# Fitting a minibinder to an Activator of Hsp90 ATPase homologue

How can a small helical protein cover aromatic and aliphatic side chains while also satisfying the charges and backbone groups around them? That is the chemical problem at this site on the Activator of Hsp90 ATPase homologue 1/2-like C-terminal domain-containing protein from Cytobacillus solani.

The target sequence is: MPVIKHQTYIKSKPAKVFHTLTTADGWNAWFTDRTTIAWNKDETGEIRLRWTVNGDKVIEDAGKIVEAISYESFIFQWCPGESQTTVKFNLHPFKEGTIVILEENGYLNSIKESMHVLAVLLAGEKL

The 74-residue starting binder is: EEEEEEEELIEKLRKLLERFKELKKEGDREGMRKLSPAGMRLAFLVHLNNPDNAKVAKELLKEMWIEYREFSRQ

This is the structural model for those sequences.
């Protein structure tokens, strides 16, 4: 299993981090203008991300929530450009916050390269 | 190691946006693609770690996202 793990510390508790990733209001607070989430009975779902540009042009992406285990993990798939990505967040309580371990299983080489860039930037922040 | 210092998260995001625009001027599509996730992650971190700057971080990320999507969709 090709696993690339990147670790970062977030000063928010696991419940807050999880809430930000699993609610429309959470996504709208940091990234999107309007997100919708439709949950299935088995803790999977569909997520739609939307941005409004210059008042009338809309950019929209549709994705699939593959797993949501309360305060522990969130996995979704989306295709933000030309490549599909699968993103997994593993949440672990640490001190007053959360260690987030990001895993991305490389289906495409570009996914692995994107994870590498993030790892370099996060390492610089730790320094 | 703890990453509790939040003083420069927003400044890192500003620098990332400037780098993104430079790559766009150079026509470096692969460079822009490689940096897009970094912007999303930094804004996410600011939102959760530095909430007083969350609105600014969201606006910076949106600007990056628009630049990326405009370039990718030419």

All structures here are modelled, and every effect on binding is a prediction drawn from them, not a measurement. Each mutant is compared with the parent sequence, meaning the best binder so far.

## 1. E4K

What does reversing a charge near the binder's N-terminus do? E4K leaves computed binding about the same and is not kept. Neither glutamate nor lysine makes steady target contact from this loop. The pose shifts, adding packing on target His6 and Pro80 but losing a hydrogen bond to target Ser12.

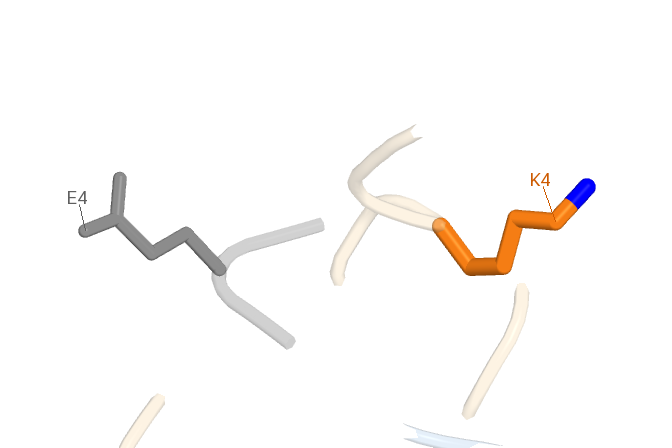
E4K, with the old binder laid onto the new pose, the old side chain gray and the new orange; target residues, blue in close-ups, are too distant to appear. Only one of the repeated predictions is pictured each time, with dashes for its possible hydrogen bonds; the text goes by what most predictions agree on, which may be fewer bonds.

## 2. E3D/A43Y

What if a loop acid shortens while an alanine in helix 2 becomes aromatic? E3D/A43Y is predicted to weaken binding, so the parent sequence stays. Binder position 3 has no steady contact either way. Ala43 only grazes target Trp30, whereas Tyr43 lies against target Leu122. The binder shifts and gains some packing, but its Met40 leaves target Phe31 and its Phe44 leaves target Leu21 and Trp30. The ring may be displacing the helix, though neither mutation is tested alone.

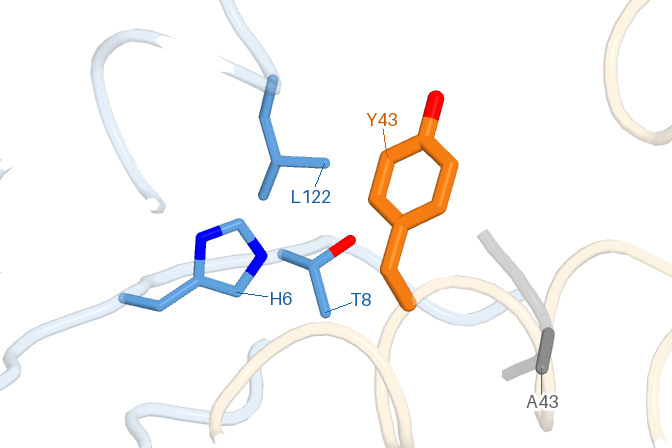
A43Y, with the old binder laid onto the new pose, near target His6, Thr8 and Leu122.

## 3. A43F

How does phenylalanine alone fare there? With A43F, computed binding goes down, and alanine stays. The ring meets target Trp30 and the pose shifts, adding contacts with target Lys11 and Trp51. These gains do not explain the result, but both mutants at position 43 suggest that bulk is unwelcome.

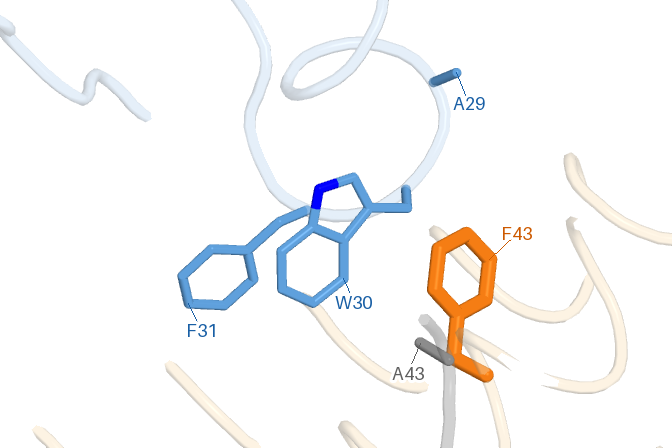
A43F beside target Ala29, Trp30 and Phe31.

## 4. M40F

Does a ring suit an aromatic patch better than methionine? M40F makes little difference to predicted binding and is set aside. This helix 2 position keeps target Phe31 and trades target Trp78 for Trp30, apparently an even exchange of hydrophobic surface.

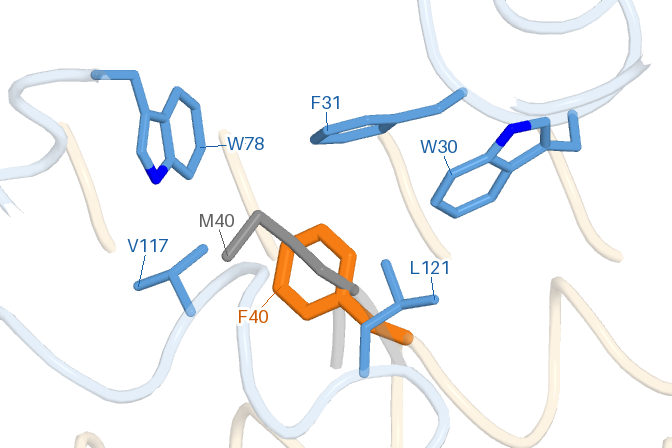
M40F with target Trp30, Phe31 and Trp78.

## 5. A38K

Can a helix 2 residue with no steady target contact matter? A38K is predicted to boost binding and joins the parent sequence. The pose shifts, yet lysine finds no lasting partner either, so the contacts leave this gain unexplained.

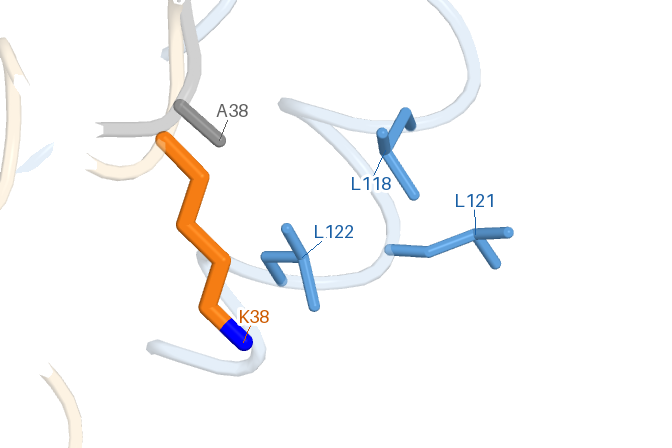
A38K with target Leu118, Leu121 and Leu122.

## 6. R33D/L61F

What comes of a charge reversal in helix 2 plus a new ring in helix 3? The modelled interaction gets weaker with R33D/L61F, and both mutations are dropped. Binder position 33 has no steady contact before or after. Leu61 rests against target Trp30 and Phe31, but Phe61 reaches only Phe31. A rigid ring may fit that pair less well, although the charge reversal could also contribute.

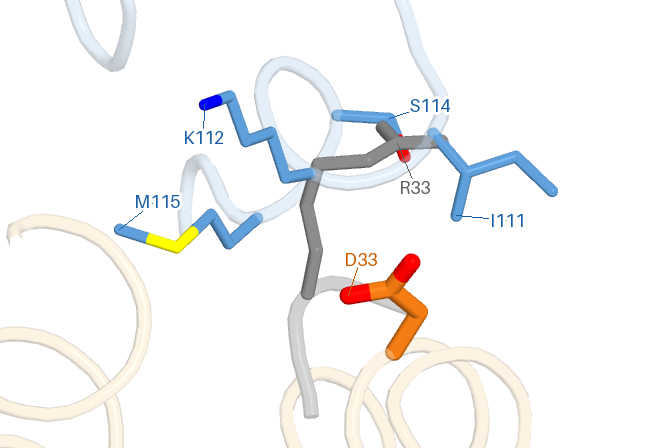
R33D with target Ile111, Lys112, Ser114 and Met115.

## 7. R69E

What happens if the binder's Arg69, in helix 3, turns acidic? R69E is predicted to diminish binding, so arginine remains. It forms a salt bridge with target Asp61, hydrogen-bonds to the backbone of target Pro80 and leans on target Ile59. Glutamate keeps only the last contact, and the shifted binder loses packing elsewhere. Placing one carboxylate near another probably adds to the cost.

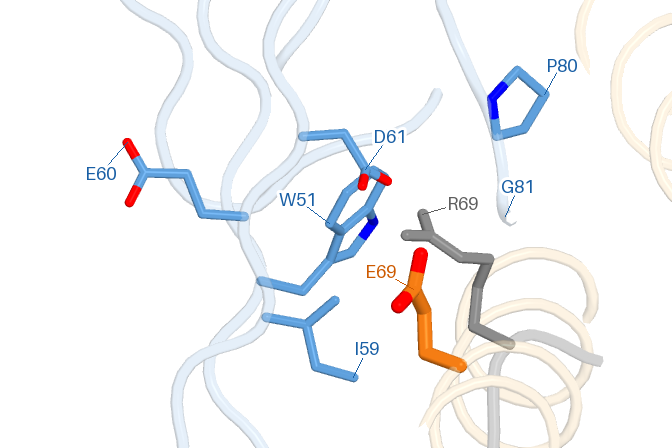
R69E near target Ile59, Asp61 and Pro80.

## 8. F44L/K58I

How do aliphatic side chains serve at binder positions 44 and 58? Computed binding goes down sharply with F44L/K58I, which is discarded. In the parent sequence, Phe44 of helix 2 nestles among target Ile10, Val17, Thr20, Leu21 and Trp30. Lys58 of helix 3 lies along target Trp30 and hydrogen-bonds to the target backbone at Asn28 and Thr32.

Leucine offers less surface, and isoleucine's side chain cannot donate hydrogen bonds. Either loss could matter, but the mutant cannot be placed reliably on the target, so its contacts are unknown.

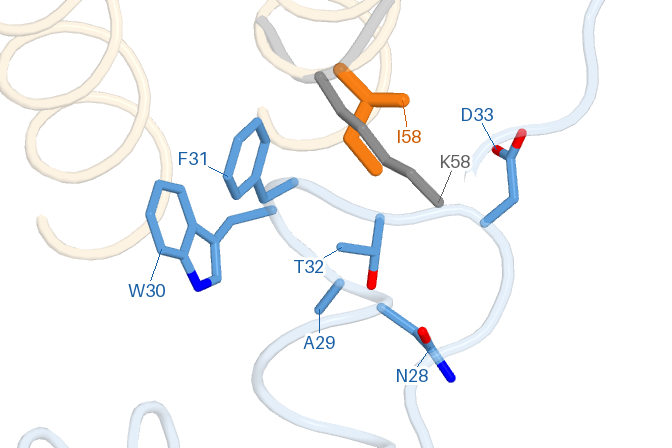
K58I, with the mutant laid onto the parent's pose, beside target residues Asn28 through Asp33.

## 9. K62E

What about an acid at position 62, one turn further along helix 3? K62E is predicted to weaken binding greatly and is rejected. Lys62 makes a salt bridge with target Asp33 and a hydrogen bond to the backbone of target Thr52. The mutant yields no trustworthy pose, but repulsion between glutamate and that aspartate is a plausible cause.

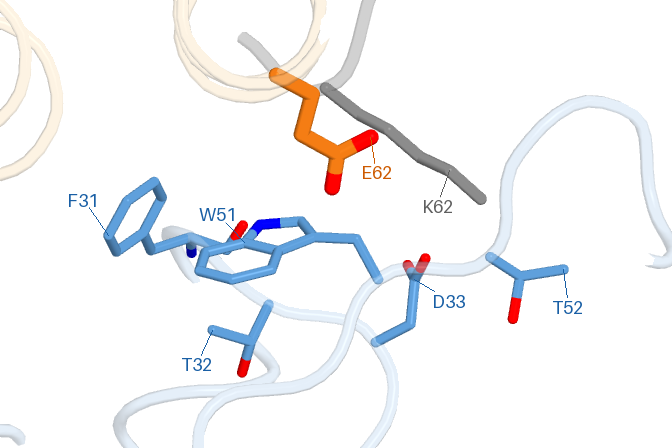
K62E near target Asp33, Trp51 and Thr52.

## 10. R41L

What if the binder's Arg41, in helix 2, becomes hydrophobic? With R41L the modelled interaction gets stronger, and this mutant becomes the parent sequence. Arginine only brushes target Thr8, while leucine settles against the target's strands at His6, Gln7, Thr8, Val100 and Leu102. A compact, uncharged side chain is probably easier to bury there.

The pose also shifts. Helix 2 gains contacts with target Ile4 and Glu104, while helix 3 loses some, including the salt bridge from Arg69 to target Asp61.

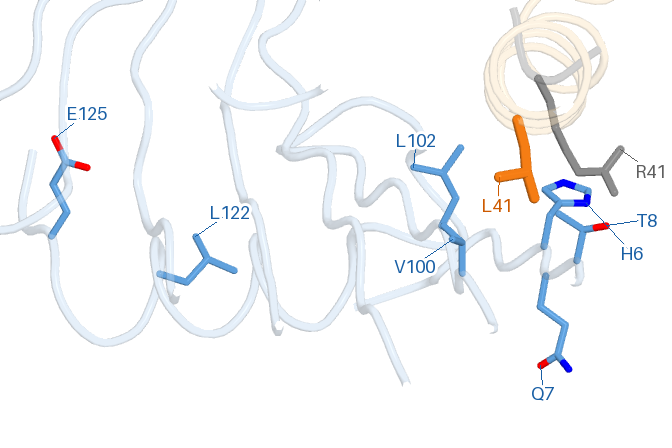
R41L with target His6, Gln7, Thr8, Val100 and Leu102.

## 11. K62T

Does binder position 62 need its positive charge? Computed binding holds roughly steady with K62T, and the parent sequence is unchanged. Threonine gives up the salt bridge to target Asp33, stays against target Trp51, and hydrogen-bonds to the target backbone at Phe31 instead of Thr52. Removing this charge seems far more tolerable than reversing it.

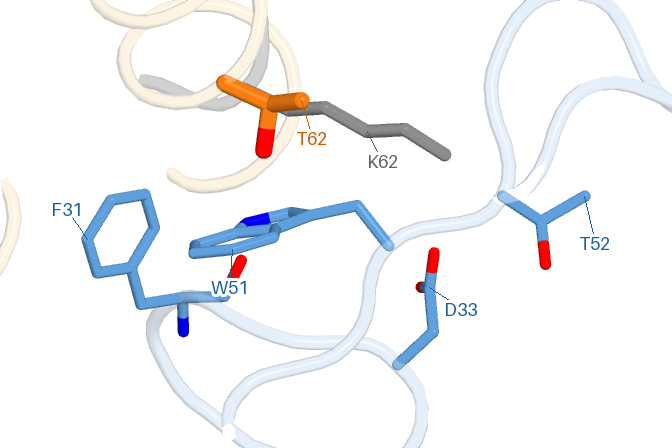
K62T with target Phe31, Asp33, Trp51 and Thr52.

## 12. R73M

What does methionine do at the end of helix 3? R73M has no clear effect on predicted binding and is not adopted. Arg73 scarcely reaches target Gly81 in this parent and methionine has no steady partner, so there appears to be little at stake.

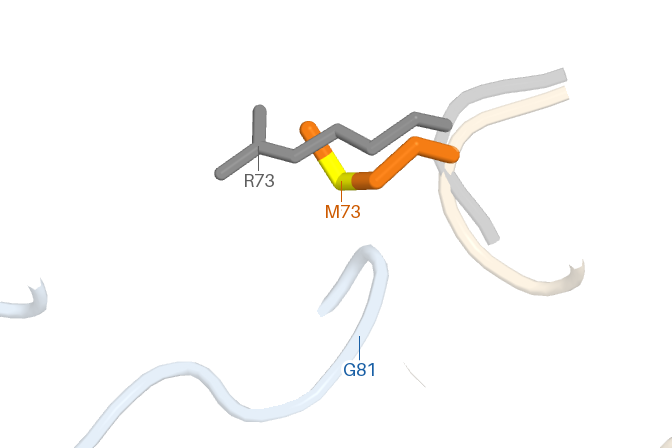
R73M near target Gly81.

## 13. N49A

How much does the amide of binder Asn49, in helix 2, contribute? N49A makes the modelled interaction much weaker, so asparagine stays. It sits against target Ile10 and Lys11 and hydrogen-bonds to the latter's backbone. Alanine retains only a faint touch on Ile10, and binder Leu41 loses target Gln7. The amide likely pins this end of the helix in place.

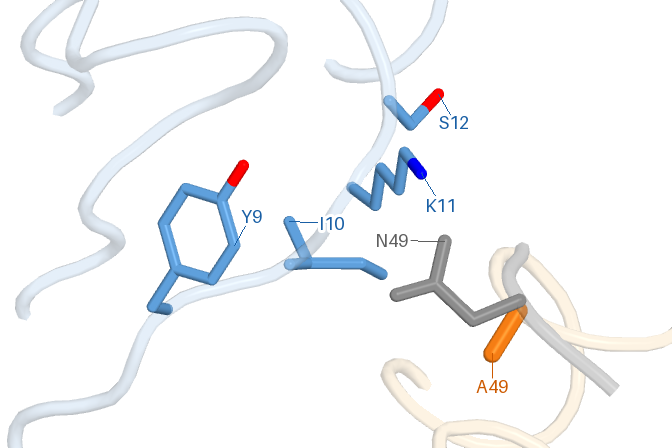
N49A beside target Tyr9, Ile10, Lys11 and Ser12.

## 14. L48T/K58M

What if a leucine turns polar while a lysine turns nonpolar? L48T/K58M is predicted to diminish binding severely and is not carried forward. Binder Leu48 normally covers target Ile10, Lys16 and Val17. Binder Lys58 now has a salt bridge to target Asp33 alongside its hydrogen bonds to the target backbone. Threonine offers less hydrophobic surface and methionine lacks the amine, but with two mutations and no dependable pose, neither can be singled out.

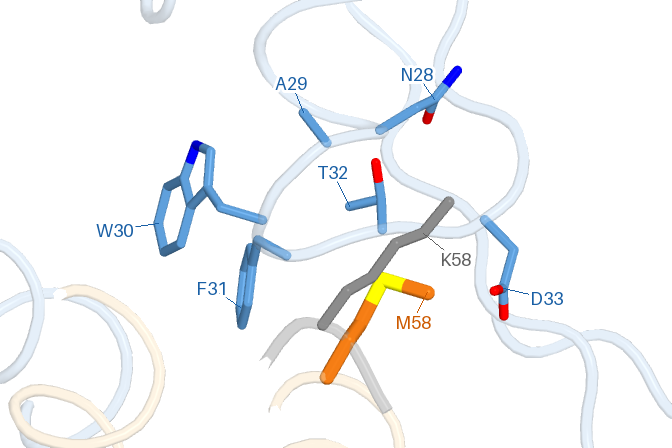
K58M with target Asn28, Trp30, Thr32 and Asp33.

## 15. N49H

Can another hydrogen-bonding side chain stand in for binder Asn49? Computed binding goes down with N49H, though less than with alanine, and the parent sequence stands. Histidine only skims target Lys11, losing the backbone hydrogen bond and the packing on target Ile10. New contacts elsewhere, with target Thr8 and Gly81, do not compensate. Asparagine's geometry therefore seems to matter beyond its polarity.

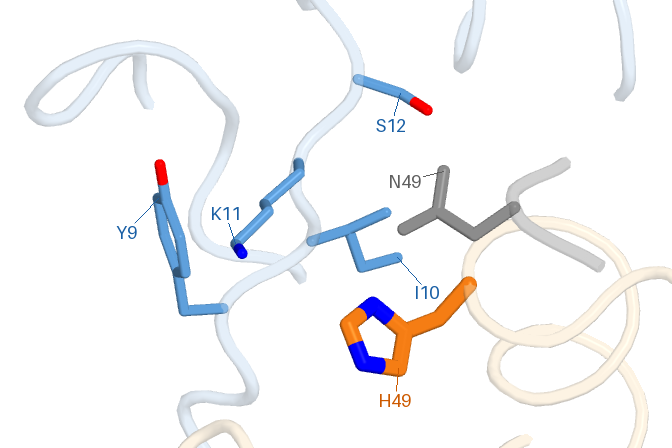
N49H beside target Tyr9, Ile10, Lys11 and Ser12.

## 16. K62Y

How does a polar ring behave at binder position 62? K62Y is predicted to weaken binding, and lysine is retained. Tyrosine keeps the contacts with target Trp51 and Thr52 but replaces the salt bridge to target Asp33 with a hydrogen bond. Since threonine manages without that bridge, the ring's bulk may be responsible, though the contacts do not show it.

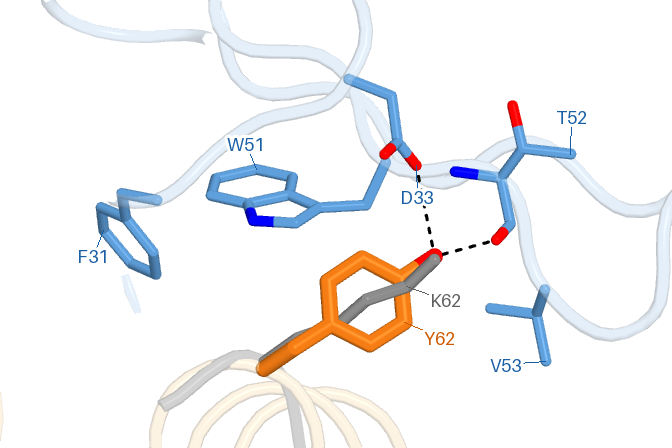
K62Y with target Asp33, Trp51 and Thr52.

## 17. P37Y/W65Y

What follows from placing a tyrosine in each interface helix? With P37Y/W65Y, computed binding goes up substantially, and both mutations are kept. Binder Pro37 touches target Ile4 and Glu104. Tyr37 keeps both, extends to target Trp78, Val87 and Leu102, and hydrogen-bonds to that tryptophan. Binder Tyr65 preserves Trp65's packing against target Phe31, Trp51, Trp78 and Pro80 while adding a hydrogen bond to target Asp61.

Elsewhere, binder Arg33 engages target Pro2, Ile4 and Glu104, and some packing on target Gly81 disappears. Each tyrosine pairs ring packing with a polar bond, and removing proline may steady helix 2, but the credit cannot be divided between the mutations.

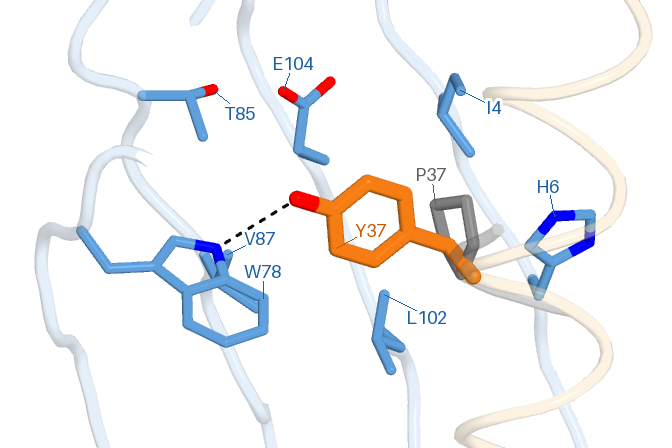
P37Y among target Ile4, Trp78, Val87, Leu102 and Glu104.

## What this target wants from a binder

The best design carries P37Y/A38K/R41L/W65Y and is predicted to bind far more strongly than the start, with a confidently modelled interface.

Its sequence is: EEEEEEEELIEKLRKLLERFKELKKEGDREGMRKLSYKGMLLAFLVHLNNPDNAKVAKELLKEMYIEYREFSRQ

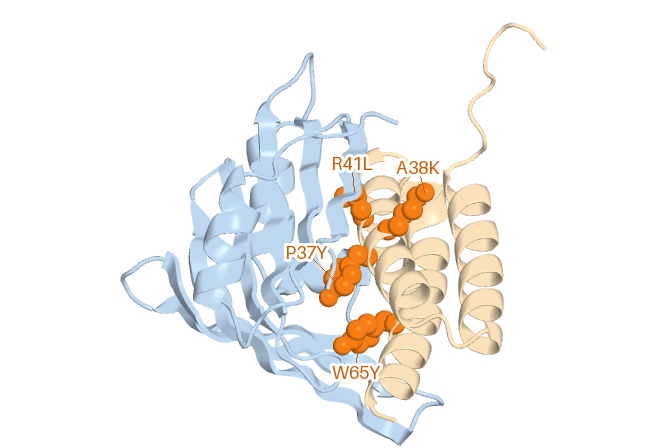
The final complex, with the target pale blue, the binder pale orange and side chains that differ from the start as orange spheres.

The predictions favor a broad hydrophobic face on helices 2 and 3. On the binder, that means Tyr37 and Leu41 against the target's strands, Phe44 and Leu48 around target Ile10 and Val17, and Leu61, Tyr65 and methionine or phenylalanine at 40 against the target's aromatic rings.

Around that face, they favor well-placed hydrogen-bond donors: binder Asn49 and Lys58 for the target backbone, lysine or threonine at 62, and Arg69 near target Asp61. Binder Lys38 also helps, for unclear reasons. Support for positions 37, 44, 48, 58, 61 and 65 comes only from contacts and paired mutations.

The predictions disfavor acids at binder positions 62 and 69, which face target aspartates, as well as aromatic bulk at 43 or 62 and alanine or histidine at 49.